User: The target is bS16, a protein of the small ribosomal subunit, from Pseudomonadota. Where does this 85-residue minibinder sit on it?

Target sequence: MVVIRLARGGAKKRPFFNIIATDSRNRRDGRFIERVGYYNPVAPEGTAGRLTVNAERLAYWESVGAQLSPTVARLVKTQKAA

Starting binder: HSLAEQKEEIFDFLEFMRMLAYELKRQVPNNRELMRRLNRFLRKAKRLRRRVEEAREISDSIMDEYRGLKEEIVALALDVHEALQ

Structure prediction before any mutation:
Amino acid sequence: MVVIRLARGGAKKRPFFNIIATDSRNRRDGRFIERVGYYNPVAPEGTAGRLTVNAERLAYWESVGAQLSPTVARLVKTQKAA
Amino acid sequence: HSLAEQKEEIFDFLEFMRMLAYELKRQVPNNRELMRRLNRFLRKAKRLRRRVEEAREISDSIMDEYRGLKEEIVALALDVHEALQ
């Protein structure tokens, strides 16, 4: 099953969260099918560096039955409401 | 990927998540519920770091706990944001 979840991203000194599509049985952050976005909660709100979600790729994965983790679902809602 | 490299990747991201938790605490110093949840998160992160330090392999259980912490801190960040509105 494919899930859309948070993973470690960024450089060692500039980490953030990747939002990835991956097999639910794959427990490693560096192995995934596709990165569909990223989230850096310490970046200023409203800046380009805080939250990015590729809506087209997310919609594709949802159409084929992928499940969003609870926090990814909340993050996506914040972008739609903005 | 050596065991040492796997551990170092986890340690680095745990430190990032701990720093984020402290930043969130600074934003809501008077919200007792969120402060309690943030302190609990910090205790969980410290416990996981010790598990990883002592581990002879990075088990599925370690990775499941690690993934849970990532979900938890992002949920806390979102809850803090809502509290500040």
């Amino acid at each position: 099953m494919v899930v859309i979840r948070l993973a470690r991203g960024g450089a060692k000194k500039r980490p953030f969260f990747n939002i990835i599509a991956t097999d639910s049985r794959n427990r490693r952050d560096g192995r995934f099918i596709e990165r569909v976005g990223y989230y850096n909660p310490v970046a200023p709100e409203g800046t380009a560096g805080r939250l990015t979600v590729n809506a087209e790729r997310l919609a594709y994965w949802e159409s084929v039955g992928a499940q969003l983790s609870p926090t990814v679902a909340r993050l996506v809602k914040t972008q739609k409401a903005a | 990927h050596s065991l040492a490299e796997q551990k170092e990747e986890i340690f680095d991201f745990l430190e990032f998540m701990r720093m984020l938790a402290y930043e969130l605490k600074r934003q809501v110093p008077n919200n007792r519920e969120l402060m309690r949840r943030l302190n609990r998160f910090l205790r969980k992160a410290k416990r996981l770091r010790r598990r990883v330090e002592e581990a002879r392999e990075i088990s599925d259980s370690i990775m499941d706990e690690y993934r849970g912490l990532k979900e938890e801190i992002v949920a806390l960040a979102l809850d803090v944001h809502e509290a500040l509105q």

Model: Binder helices 1 and 3 lie across a site made of strands, loops and helix. There the target offers nonpolar side chains such as P15, F17, P41 and L75, alongside basic ones including R5, R8, R27 and R74. All the structures and binding changes discussed here come from computation, not measurement.

User: Call the best design so far the parent, and compare each candidate with it. How would Q27->K with M63->E change the interaction with the target?

Model: It would strengthen it, by prediction. Binder position 27 makes no lasting contact as either residue. On helix 3, E63 rests against target R27 as the methionine does, and binder H81 gains contact with target E45. An acid plausibly suits the neighboring arginine, but no salt bridge appears and neither edit is isolated. Both carry forward.

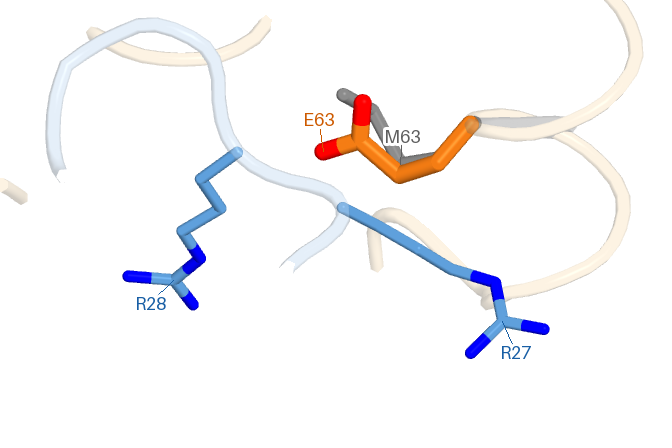
M63->E beside target R27 and R28, with the old side chain gray, the new one orange and target residues blue. Here and below, any dashes link polar atoms that lie close in one sampled model; only those that persist from model to model count as bonds in the text.

User: Classify the effect of E9->F with E63->R on binding as increased, decreased or unchanged.

Model: Decreased, in the prediction. On helix 1, F9 leans on target R8, which E9 only grazes. R63 keeps the contact with target R27 and reaches R28, bringing like charges together. Repulsion may contribute, though the phenylalanine could also be responsible. The parent stays.

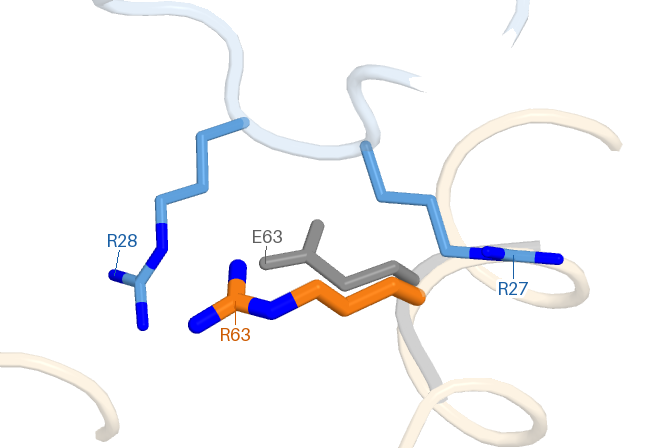
E63->R with target R27 and R28.

User: Does the candidate with F16->W and E71->I weaken or strengthen the association?

Model: It is predicted to weaken it greatly. Binder F16 nestles against target P15, F16 and F17. The larger tryptophan leaves target F16 and reaches R8 and the G9 backbone. On helix 3, I71 gives up the glutamate's hydrogen bonds to target S69 and T71. The binder shifts, and its F13 and M17 lose contacts too. Neither edit is kept.

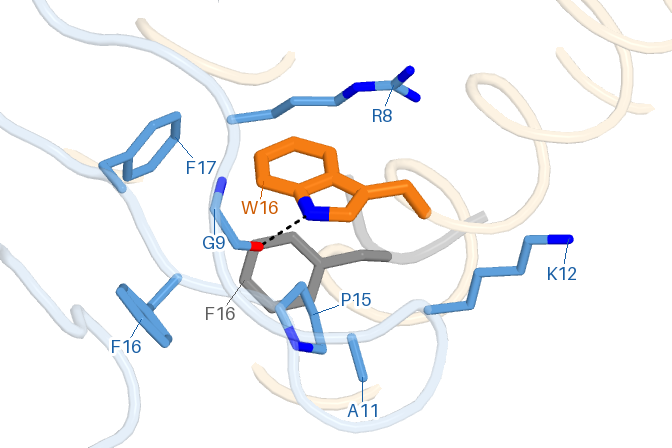
Binder F16->W among target R8, G9, P15, F16 and F17.

User: How would F13->L with R67->K change the binder's engagement?

Model: Modelled engagement weakens sharply. F13, on helix 1, spans target R8, P15, F16 and F17, while leucine reaches only R8. On helix 3, K67 loses the arginine's contact with target R5. Other contacts rearrange, with binder M17 leaving target F17. Losing the broad aromatic ring is a plausible cause, although the edits act together. The parent stands.

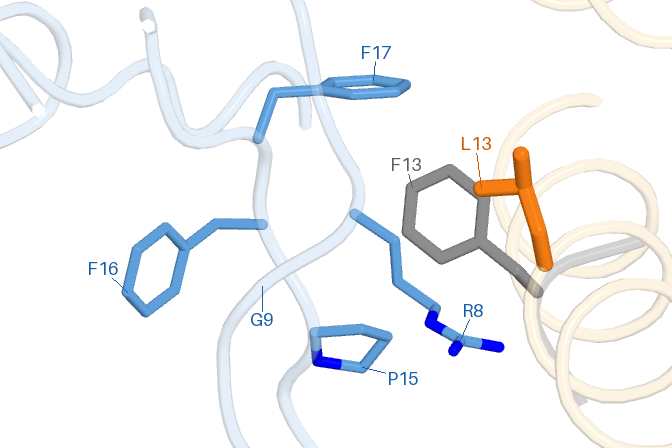
F13->L with target R8, G9, P15, F16 and F17.

User: Is binding lost with A77->I?

Model: No, predicted binding improves. The alanine on helix 3 just brushes target Y39, whereas isoleucine reaches target P41. The larger nonpolar side chain probably fills spare room beside the proline, and the gain comes despite binder H81 loosening its contact with target E45. This candidate becomes the parent.

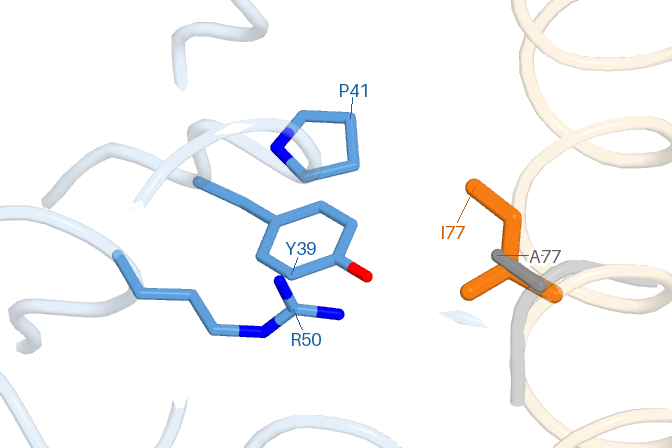
A77->I near target Y39, P41 and R50.

User: How would E71->F change the interaction?

Model: It would be expected to weaken it severely. Binder E71 hydrogen-bonds to target S69 and T71, including the backbone at the start of a helix, a favorable place for a carboxylate. A phenyl ring cannot supply those bonds. That is the likely problem, but the candidate has no reliable placement from which to read new contacts. E71 stays.

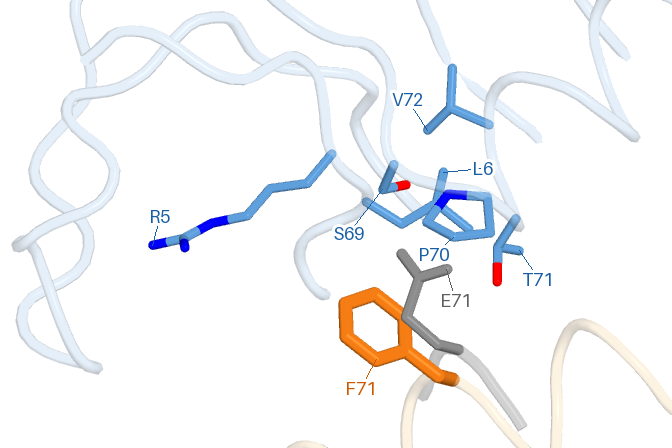
Binder E71->F near target R5, S69, P70 and T71.

User: Is binding increased, decreased or unchanged by E9->S with I77->A?

Model: Decreased, as computed. Binder S9 gains a hydrogen bond to target R8, but A77 gives up target P41 and only skims Y39. This agrees with the earlier benefit of isoleucine alone, while the serine's own effect remains unknown. The parent is retained.

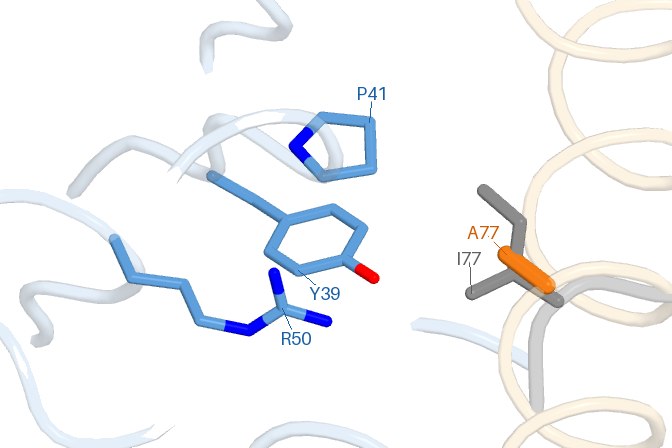
I77->A near target Y39, P41 and R50.

User: Do F13->Y and L20->F together weaken or strengthen the association?

Model: They weaken it substantially in the model. Y13 keeps target R8, P15 and F17, but both it and binder F16 lose touch with target F16. Further along helix 1, F20 adds target V42 to the leucine's contact with P41. The hydroxyl may disturb a close aromatic fit, or the bulk at 20 may interfere. Both edits are dropped.

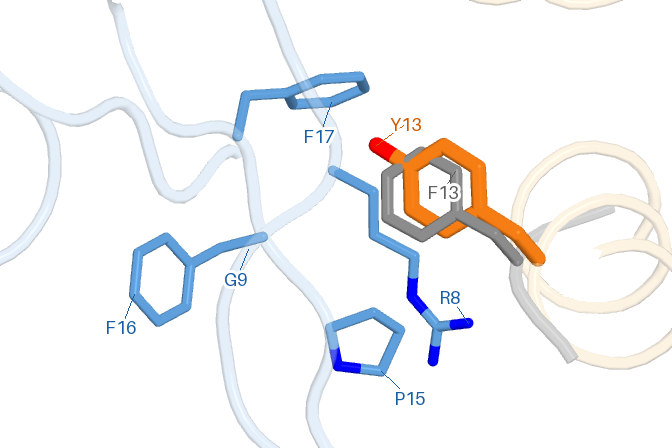
F13->Y with target R8, G9, P15, F16 and F17.

User: What would I77->N with D79->Y do to engagement?

Model: Predicted engagement falls steeply. In the parent, I77 meets target P41, and D79 forms a salt bridge with target R74. The edits make the first position polar and strip the charge from the second, so both interactions plausibly suffer. The candidate cannot be placed with confidence, and the parent stays.

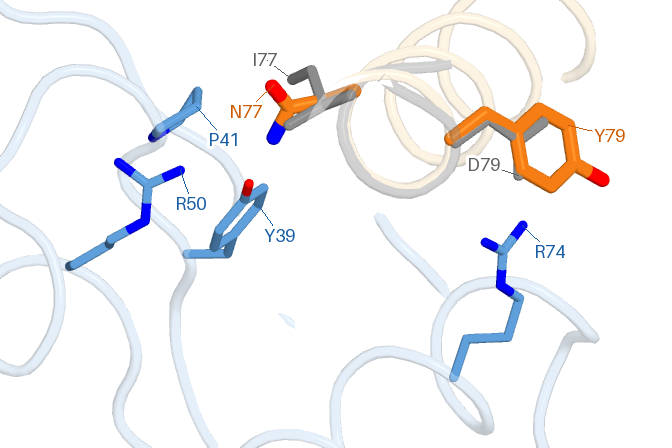
I77->N and D79->Y laid onto the parent's pose, with target Y39, P41, R50 and R74.

User: Is binding lost with F16->Y and K70->M?

Model: No, it is predicted to be about the same. Binder Y16 keeps target P15, F16 and F17 but loses P41. On helix 3, M70 still lies against target A7 and F17, trading the lysine's salt bridge with D29 for contact with R8. Binder L20 also reaches target F17. The gains may offset the losses, and the parent remains.

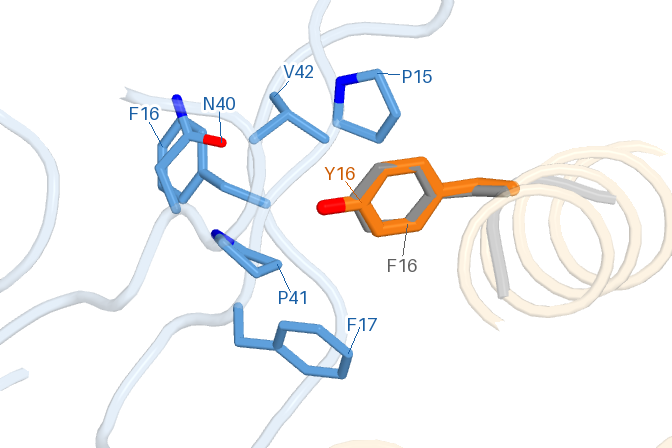
Binder F16->Y beside target P15, F16, F17 and P41.

User: How would E8->I with E63->W change the interaction?

Model: It likely wouldn't change it much, going by the prediction. On helix 1, I8 loses the salt bridge to target K12, while W63 extends across target R27 and R28. Either these positions are tolerant or the effects cancel. Neither edit carries forward.

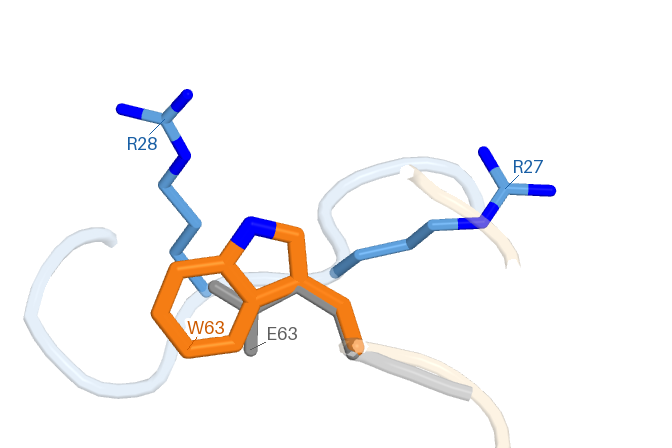
E63->W beside target R27 and R28.

User: Classify the effect of K70->M with H81->E on binding.

Model: Essentially unchanged, as modelled. M70 keeps target A7 and F17 without the bridge to D29. Near the end of helix 3, H81 hardly meets target E45, whereas E81 pairs with target R50 but sits near the negative charge of E45. Attraction and repulsion may balance there. The parent stays.

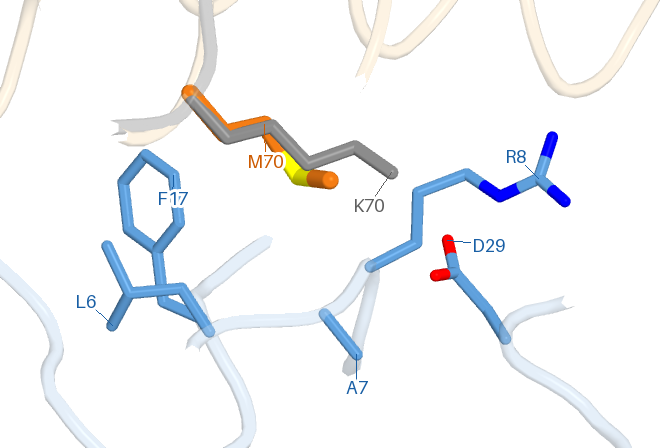
K70->M among target L6, A7, R8, F17 and D29.

User: Does F16->Y with A75->G weaken or strengthen the association?

Model: It is expected to do neither. Binder Y16 again holds target P15, F16 and F17 without P41, and binder L20 gains target F17. On helix 3, alanine and glycine alike only graze target T71 and R74. Tyrosine appears tolerated at 16 in both pairings, but the parent is kept.

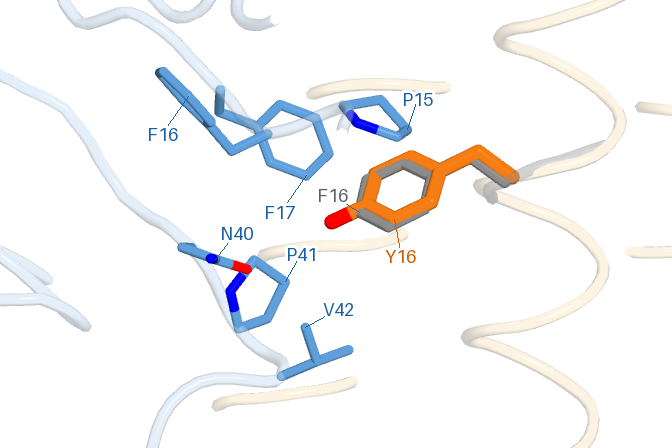
Binder F16->Y with target P15, F16, F17 and P41.

User: How would R67->P with E71->K change engagement?

Model: It weakens predicted engagement drastically. The parent's R67 lies against target R5, and its E71 bonds to target S69 and T71. No dependable arrangement emerges for the candidate, so the reasons are inferred: proline may distort helix 3, and lysine cannot accept hydrogen bonds as glutamate does. Neither is adopted.

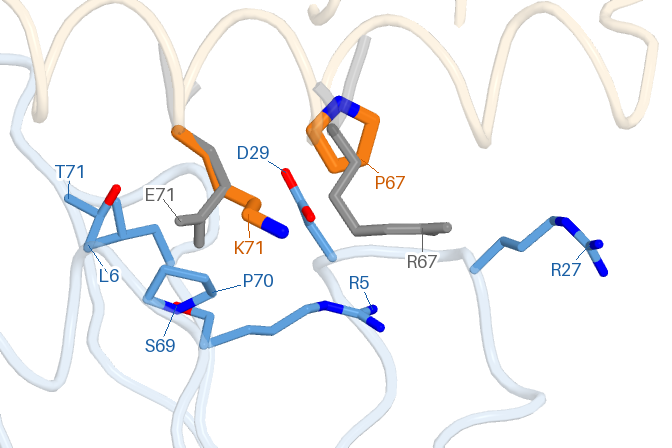
R67->P and E71->K laid onto the parent's pose, near target R5, R27, S69 and T71.

User: Is binding lost with L24->A and R67->Q?

Model: No, computed binding increases. Binder position 24 has no stable target contact before or after. R67 sits close to the like charges of target R5 and R27, whereas neutral Q67 stays against R5 and hydrogen-bonds to it and to the L6 backbone. Binder L20 gains target F17, though binder K70 now nears the charge of target R5. Exchanging repulsion for hydrogen bonds is a plausible explanation, but an indirect effect of A24 cannot be excluded. Both edits enter the parent.

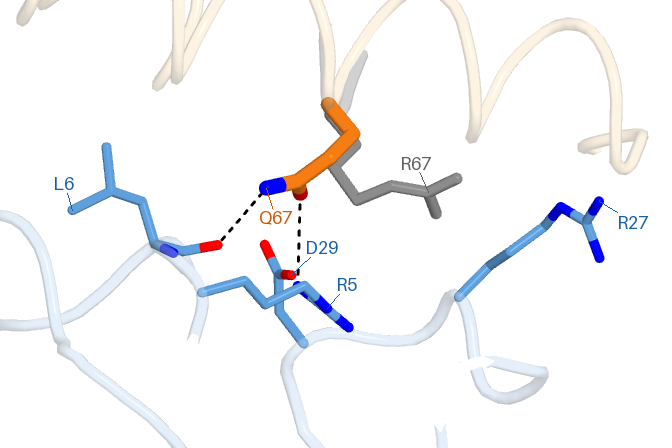
R67->Q among target R5, L6, R27 and D29.

User: How would E63->M with Y66->E change the interaction?

Model: It would hardly change it, according to the model. M63 touches target R27 just as E63 does. Binder Y66 only skirts target R8 and D29, while E66 forms a salt bridge with R8 but approaches the acidic D29. Binder M17 also loses target F17, so the new bridge may be offset. The parent stands.

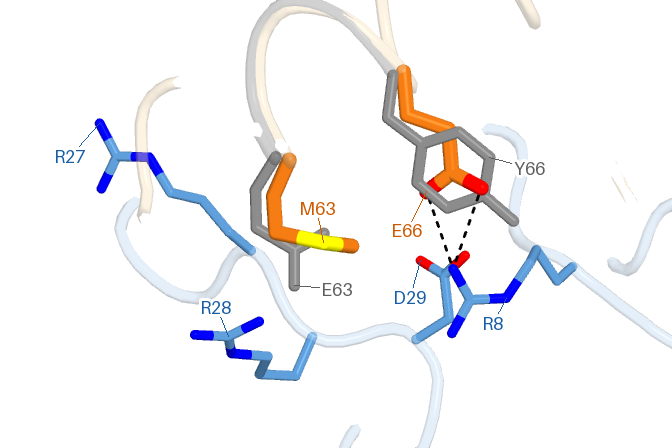
E63->M and Y66->E with target R8, R27, R28 and D29.

User: Would you class binding with Q6->T and F13->Y as increased, decreased or unchanged?

Model: Greatly decreased, by prediction. Binder position 6 scarcely reaches target R28 either way. Y13 gains a hydrogen bond to the backbone of target F16 but loses its packing against that residue, and binder M17 loses target F17. Both candidates with Y13 fare badly, which suggests the hydroxyl fits poorly, although it is never tested alone. Neither edit is kept.

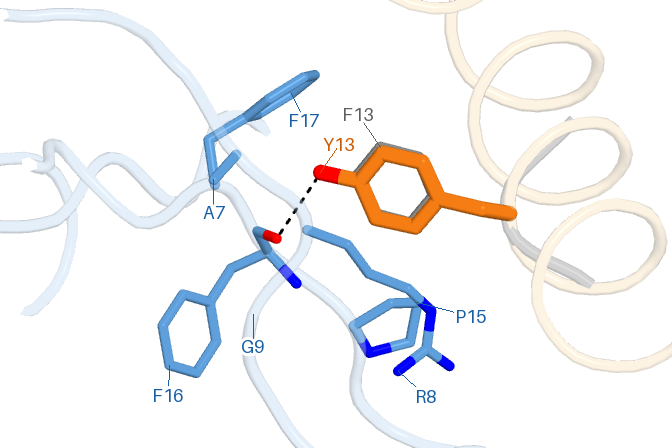
F13->Y among target A7, R8, G9, P15, F16 and F17.

User: Does H81->R weaken or strengthen the association?

Model: Neither to any clear degree, in the prediction. In this parent, H81 hydrogen-bonds to target E45. Arginine makes that a salt bridge and also touches target T78. The contacts don't explain why this brings no gain. H81 stays.

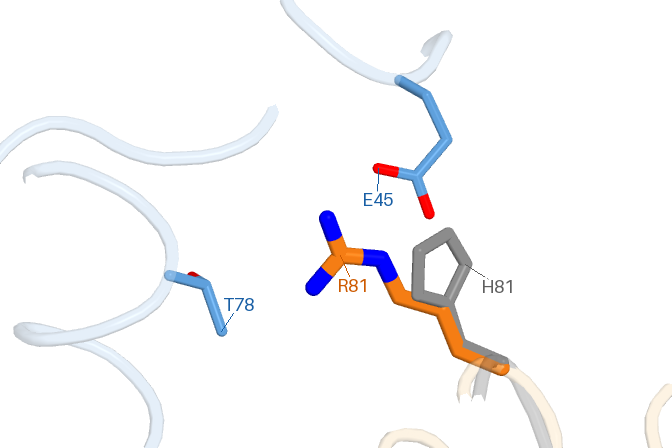
H81->R with target E45 and T78.

User: Which design is best overall?

Model: The one carrying L24->A, Q27->K, M63->E, R67->Q and A77->I. It is predicted to bind far better than the start, with a confidently modelled interface.

Its sequence: HSLAEQKEEIFDFLEFMRMLAYEAKRKVPNNRELMRRLNRFLRKAKRLRRRVEEAREISDSIEDEYQGLKEEIVALILDVHEALQ

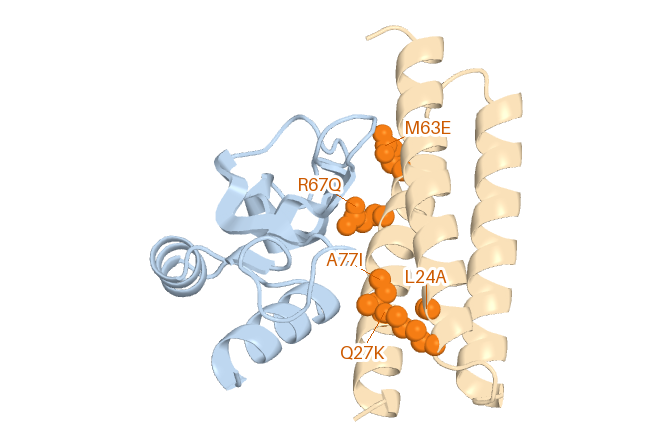
The whole final complex, with the target pale blue, the binder pale orange and side chains that differ from the start as orange spheres.

User: What does this target want from a binder?

Model: The predictions favor a nonpolar center over target P15, F16, F17 and P41. On the binder, that means phenylalanine at 13, phenylalanine or tyrosine at 16, and isoleucine over alanine at 77, the only gain traced to a single edit. Binder M17, L20, V74 and L78 extend this surface, though their individual importance is untested.

Beside it, they favor glutamate at 71 for target S69 and T71, and probably neutral glutamine at 67 for target R5 and the L6 backbone. Binder acids meet the basic rim, with E8 and D12 at target K12, D60 and D64 at R27, and D79 and E82 at R74. Binder positions 63, 70 and 81 allow some variety, and an added salt bridge need not help.

The predictions argue most against replacing binder F13 or E71. On evidence from paired edits, they also discourage arginine at 63, tryptophan at 16, proline at 67, and a polar residue at 77 combined with loss of the acid at 79.